The target is a GNAT family acetyltransferase from Eubacteriales.

Target sequence: MKNKIWLDQLRAEDRDTVFSLTSDPEIVKYMRFGTHKVPEEAEELIRNYTEKGNYGFLIRLTDSGEPIGVAAMKHDEENCLEYSVSLFSFQRFWNQGYNTAAVELLKTFAQEQGIRSLNAYVVEENHGSRKVMEKCGFHRTDILHFDDFPSGLYVYSLQIGSGDEKQEQAAAETP

Starting binder sequence: MREIEVKTEKFIDEDGKEKIKYIFKDPDGFILRITHPLGSDSDNIREVYGKDGSIIKTIKNPEKFNKIDAIKIYLKERKK

All structures and effects described here are computed predictions, and none has been measured in an experiment.

## Variant 1: F65L+I71V

The F65L+I71V variant is compared with the template, the best design so far, which for now is the starting binder. Its predicted binding is about equivalent. Binder I71, in the helix, lies against target Y121, L144, F146 and L153. Valine, one carbon shorter, keeps the others but no longer reaches L153. Loop position 65 has no stable contact with either side chain. Binder E3 also lets go of target H145, so the interface seems able to absorb small losses. The template is unchanged.

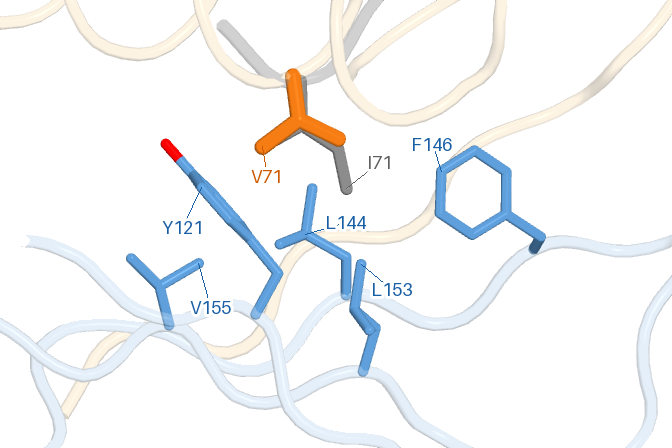
I71V beside target Y121, L144, F146, L153 and V155, with the old side chain gray, the new one orange and the target's residues blue. In every panel, a dashed line is a polar contact in that particular model; the text goes by what most predictions agree on, which may be fewer bonds.

## Variant 2: R46K+K67R

R46K+K67R in the binder is expected to leave affinity essentially intact. Binder K67, in the helix, rests on target F146 and forms a salt bridge with D148. Arginine preserves both interactions and extends to target F149 and L153, as suits its longer side chain and flat guanidinium group. Position 46, in the fourth strand, engages the target neither before nor after. The added contacts bring no clear gain here, and neither replacement is kept.

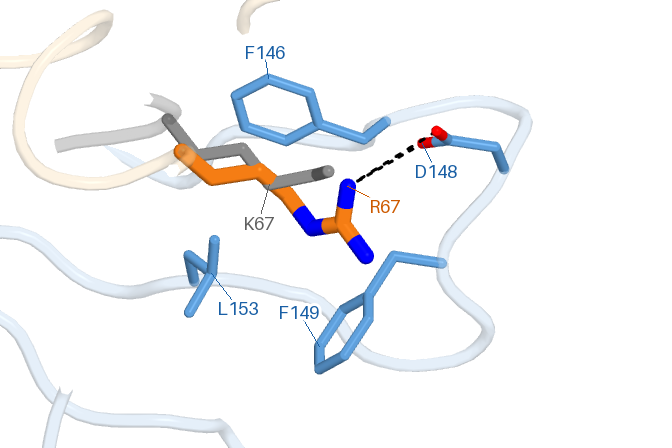
K67R with target F146, D148, F149 and L153.

## Variant 3: F65I+K67A

For F65I+K67A, the computed verdict is inconsequential. Alanine at binder position 67 still touches target F146 but cannot pair with D148, and binder I71 loses its contact with target L153. Position 65 again makes no lasting contact. The lysine's salt bridge therefore appears dispensable, perhaps because water competes for charged groups at a protein surface. The template stays as it is.

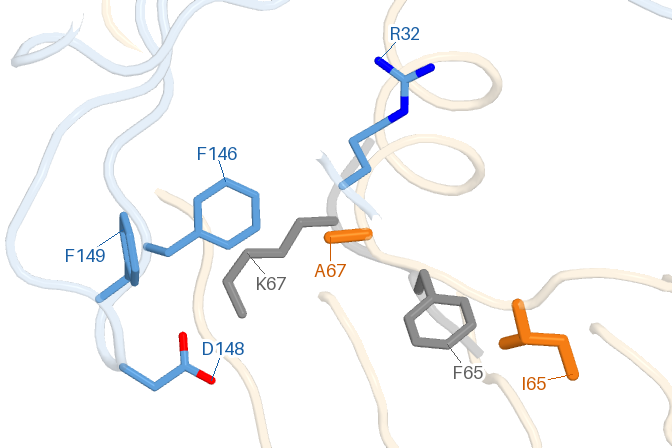
K67A and F65I with target R32, F146, D148 and F149.

## Variant 4: F24H+K60E

With F24H+K60E, the predicted affinity falls sharply. In the template, F24 of the binder's second strand sits against target L144, while K60 in the fifth strand has no stable partner on the target. The variant cannot be placed on the target with confidence, so its new contacts are unknown. A polar histidine may suit the leucine surface poorly, but the charge reversal at 60 could also disturb the binder. Both replacements are dropped.

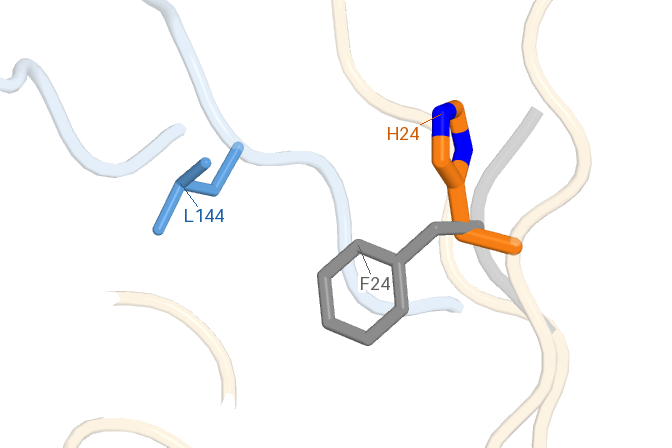
F24H next to target L144.

## Variant 5: F65Y+K76R

Set against the template, F65Y+K76R is predicted to bind about equally well. Binder K76, in the helix, pairs with E77 in an acidic loop of the target. Arginine, whose charge is spread over a broader group, forms salt bridges with target D76, E77 and E78, and its packing shifts from E77 to E78. Y65 finds no steady partner, and binder E3 again loses target H145. The charges match well, yet the variant does not displace the template.

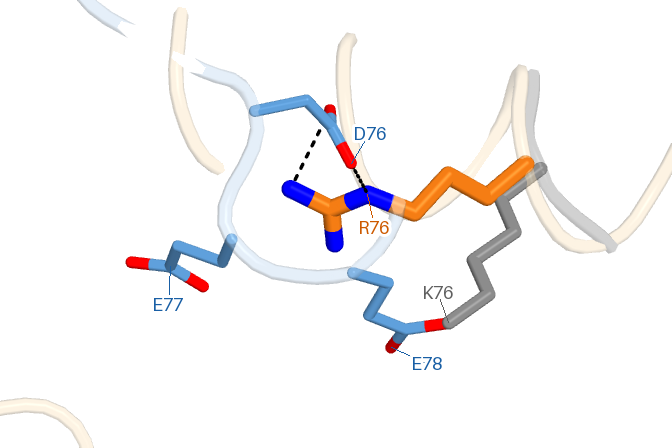
K76R with target D76, E77 and E78.

## Variant 6: I4Y+K72Y

I4Y+K72Y is expected to lower affinity greatly. Binder I4 belongs to the first strand, which extends the target's sheet: its backbone hydrogen-bonds to target I143 and H145, and its side chain meets L144. Binder K72, in the helix, lies against target Y121 and D76 and forms a salt bridge with the latter. No reliable bound arrangement emerges for the variant. Tyrosine might crowd the strand pairing at 4, and it removes the charge at 72, but these effects cannot be separated. The variant is discarded.

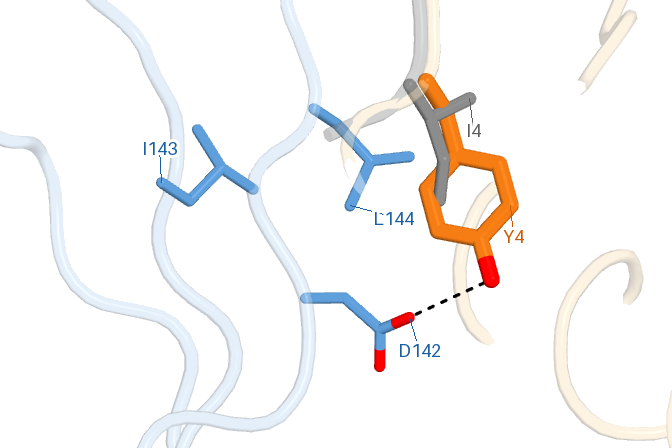
I4Y with target D142, I143 and L144.

## Variant 7: E3D+R46Y

The modelled effect of E3D+R46Y is negligible. Binder E3, in the first strand, touches target I143 and H145 and hydrogen-bonds to the histidine. The shorter aspartate retains that bond and the I143 contact, giving up only the packing against H145. Position 46 still has no stable target contact. Either acid seems adequate at 3, and the template stands.

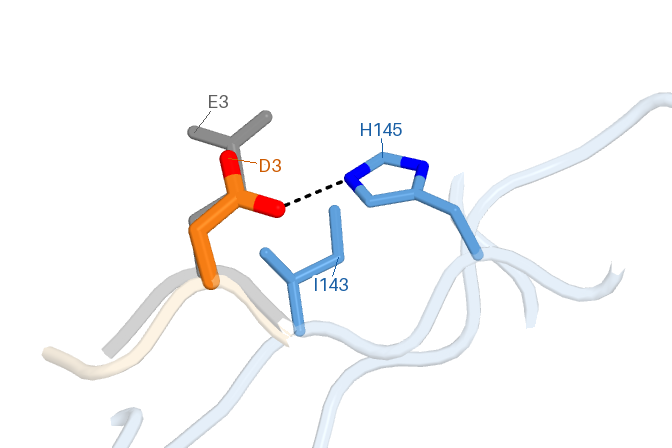
E3D with target I143 and H145.

## Variant 8: V6I+I68S

With V6I+I68S, predicted affinity falls. At binder position 6, isoleucine reproduces valine's packing on target L144 and F146 and its backbone bonds to H145 and D147. In the helix, binder I68 lies against target R32 and Y121; serine stays against R32 and hydrogen-bonds to it, but leaves Y121.

Elsewhere, binder L75 gains a contact with target Y121, while binder E3 loses target H145 and binder T8 loses a hydrogen bond to target D147. Lost hydrophobic bulk at 68 is a plausible cause, although the larger residue at 6 may also strain the paired strand. Neither replacement is retained.

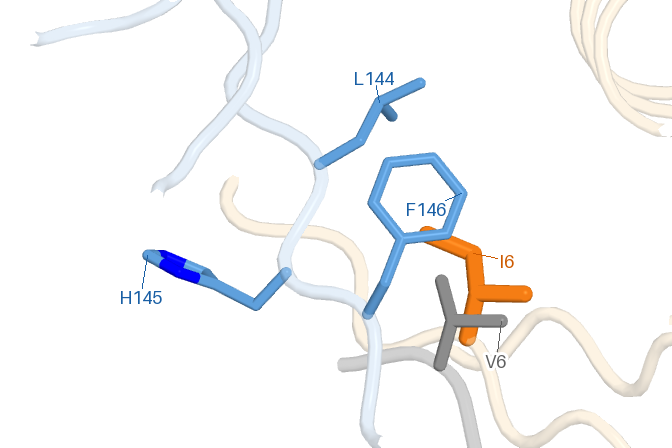
V6I with target L144, H145 and F146.

## Variant 9: K67R+K76R

Compared with the template, K67R+K76R is predicted to bind better. Binder R67 lies against target F146, F149 and L153, keeps the salt bridge to D148 and adds a hydrogen bond to that residue's backbone. Binder R76 engages target D76, E77 and E78, where lysine reached only E77.

Each arginine appeared earlier, with a different companion replacement, without a clear gain. Small benefits may be adding up, though the share of each is unknown. This variant becomes the template.

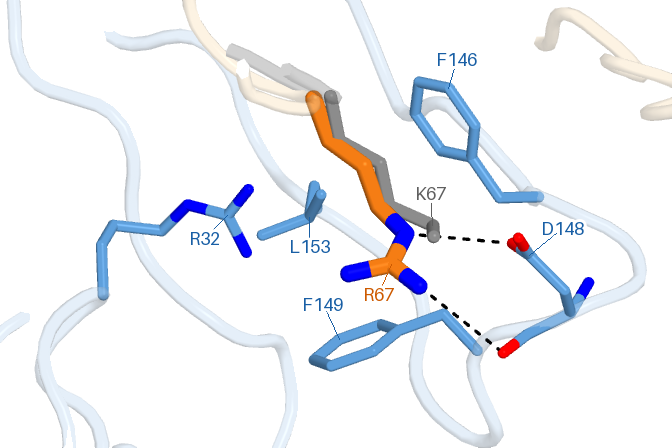
K67R with target R32, F146, D148, F149 and L153.

## Variant 10: I4V+N66F

I4V+N66F is expected to leave affinity near that of the new template. Valine at binder position 4 preserves the backbone pairing and the contact with target L144; like isoleucine, it is β-branched and well suited to a strand. Binder N66, in the loop before the helix, only grazes target R32, whereas phenylalanine settles against it. Binder Y74 also meets target L144, and binder R78 pairs with target D142. These additions yield no clear advantage, and the variant is set aside.

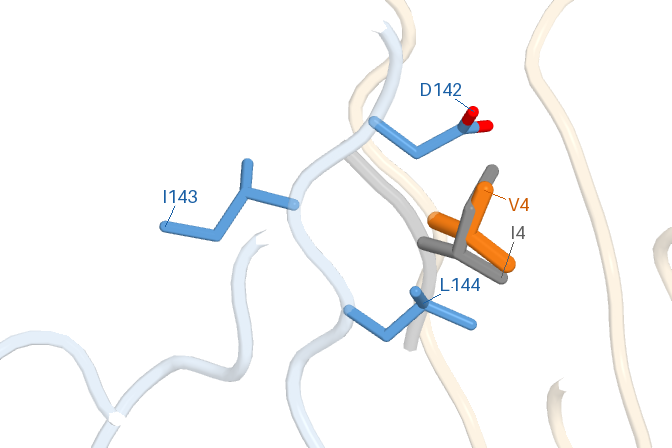
I4V with target D142, I143 and L144.

## Variant 11: R76N+K79P

For R76N+K79P, the computed verdict is detrimental. Asparagine at binder position 76 still touches target E78 but gives up the salt bridges to the acidic loop. Proline at 79 removes the lysine's salt bridge to target E82 and may also distort the end of the helix. A new pairing of binder R78 with target D142 does not make up the difference. Positive charge at this end of the helix probably matters, and the template keeps R76 and K79.

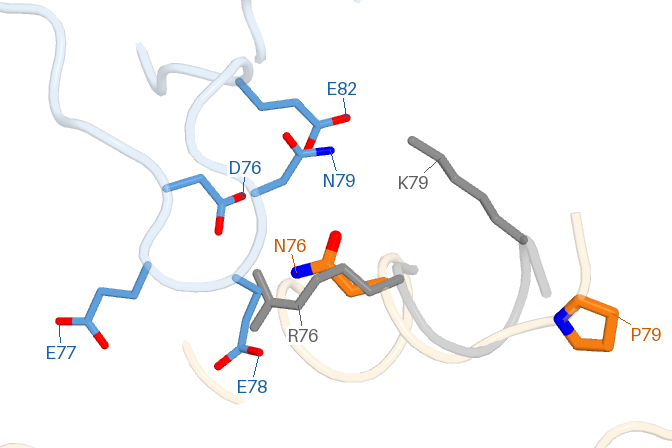
R76N and K79P with target D76, E77, E78, N79 and E82.

## Variant 12: I68G+R76H

With I68G+R76H, predicted affinity drops steeply. Glycine at binder position 68 loses target Y121 and only brushes R32; it also tends to destabilize helices. Histidine at 76, mostly uncharged at neutral pH, touches target E78 without forming salt bridges. Binder E3 loses target H145, and binder F24 loses the contact it has with target F146 in the template. Missing bulk at 68 and missing charge at 76 echo variants 8 and 11, so both may contribute. Neither is carried forward.

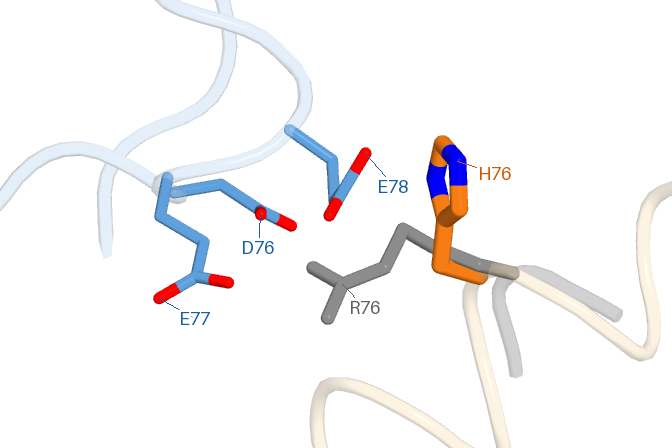
R76H with target D76, E77 and E78.

## Variant 13: N66Q+L75A

Against the template, N66Q+L75A is predicted to bind far worse. Glutamine at binder position 66 reaches further than asparagine and hydrogen-bonds to target R32, including its backbone. In the helix, alanine at 75 loses the leucine's contact with target V155. The binder's E3 and F24 again lose target H145 and F146, respectively. Since position 66 gains interactions, the missing leucine is the likelier cause, though it is not tested alone. The template is retained.

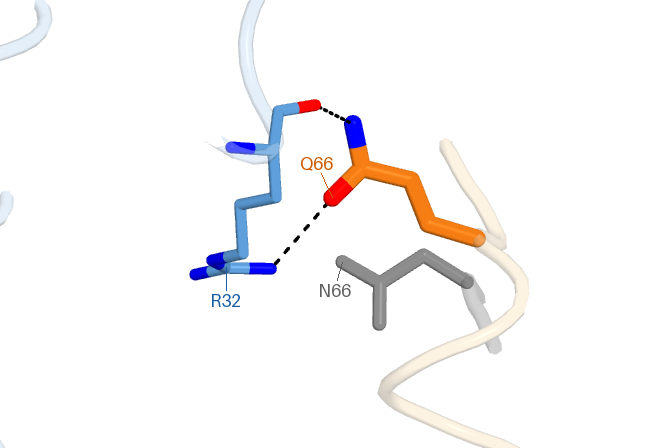
N66Q beside target R32.

## Variant 14: N66D+K79R

N66D+K79R is expected to raise affinity. Aspartate at binder position 66 is about the size of asparagine, but its charge turns a glancing contact with target R32 into a salt bridge. Arginine at 79 maintains the lysine's salt bridge to target E82, and binder E5 now rests against target H145. The new charge pair is an appealing explanation, but R79 may contribute too. Both replacements enter the template.

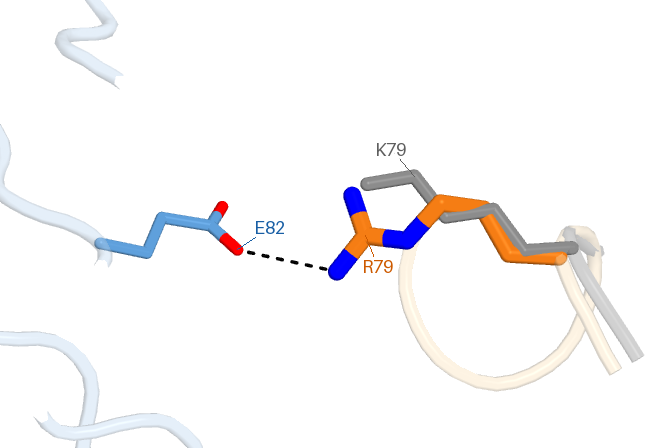
K79R beside target E82.

## Variant 15: K25T+R33A

The modelled effect of K25T+R33A is negligible. These positions, in the binder's second and third strands, have no stable target contact before or after replacement, which fits the outcome. Binder V6 picks up a side-chain contact with target H145 to no evident benefit, and the template is unchanged.

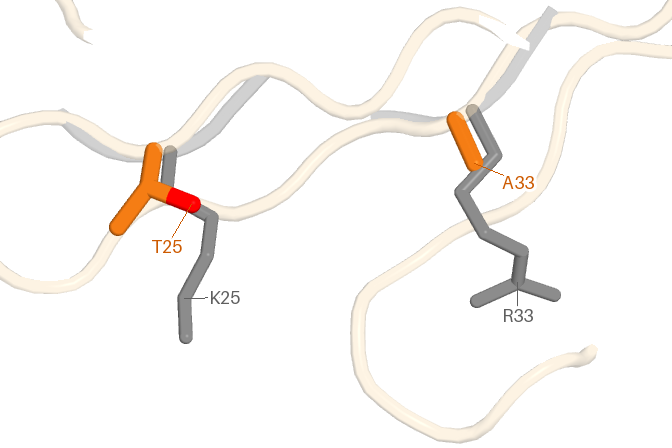
K25T and R33A, with no target residue close enough to be drawn.

## What the target asks of a binder

The best design is variant 14, which carries N66D+K67R+K76R+K79R and is predicted to bind far better than the starting binder, with a confidently modelled interface.

Final binder sequence: MREIEVKTEKFIDEDGKEKIKYIFKDPDGFILRITHPLGSDSDNIREVYGKDGSIIKTIKNPEKFDRIDAIKIYLRERRK

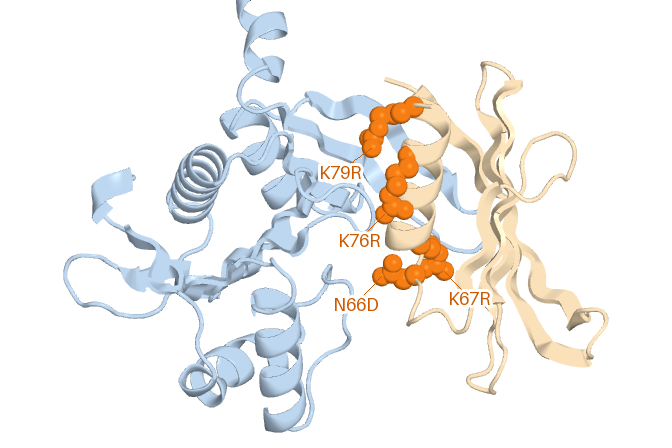
The whole final complex, with the target pale blue, the binder pale orange and the side chains that differ from the start as orange spheres.

The predictions favor a binder whose first strand pairs, through the backbone of positions 2, 4 and 6, with the target stretch from T141 to D147. Beside this strand, target Y121, L144, F146, L153 and V155 call for nonpolar partners: binder I4, V6, F24, I68, I71 and L75, along with the ring of Y22. Valine is tolerated at 4 and 71.

Around that core, they favor complementary charges: aspartate at binder 66 for target R32, and arginines at binder 67, 76 and 79 for target D148, the D76–E78 loop and E82, respectively. These gains arise in pairs, so no single replacement can claim them. Binder positions 25, 33, 46 and 65 accept the replacements tried.

The changes to avoid, each seen only alongside another replacement, are shrinking binder I68 or L75, removing the positive charge at 76 or 79, and introducing F24H+K60E or I4Y+K72Y. Extra contacts alone do not ensure better predicted binding; the favored designs add matched charges while keeping the hydrophobic core intact.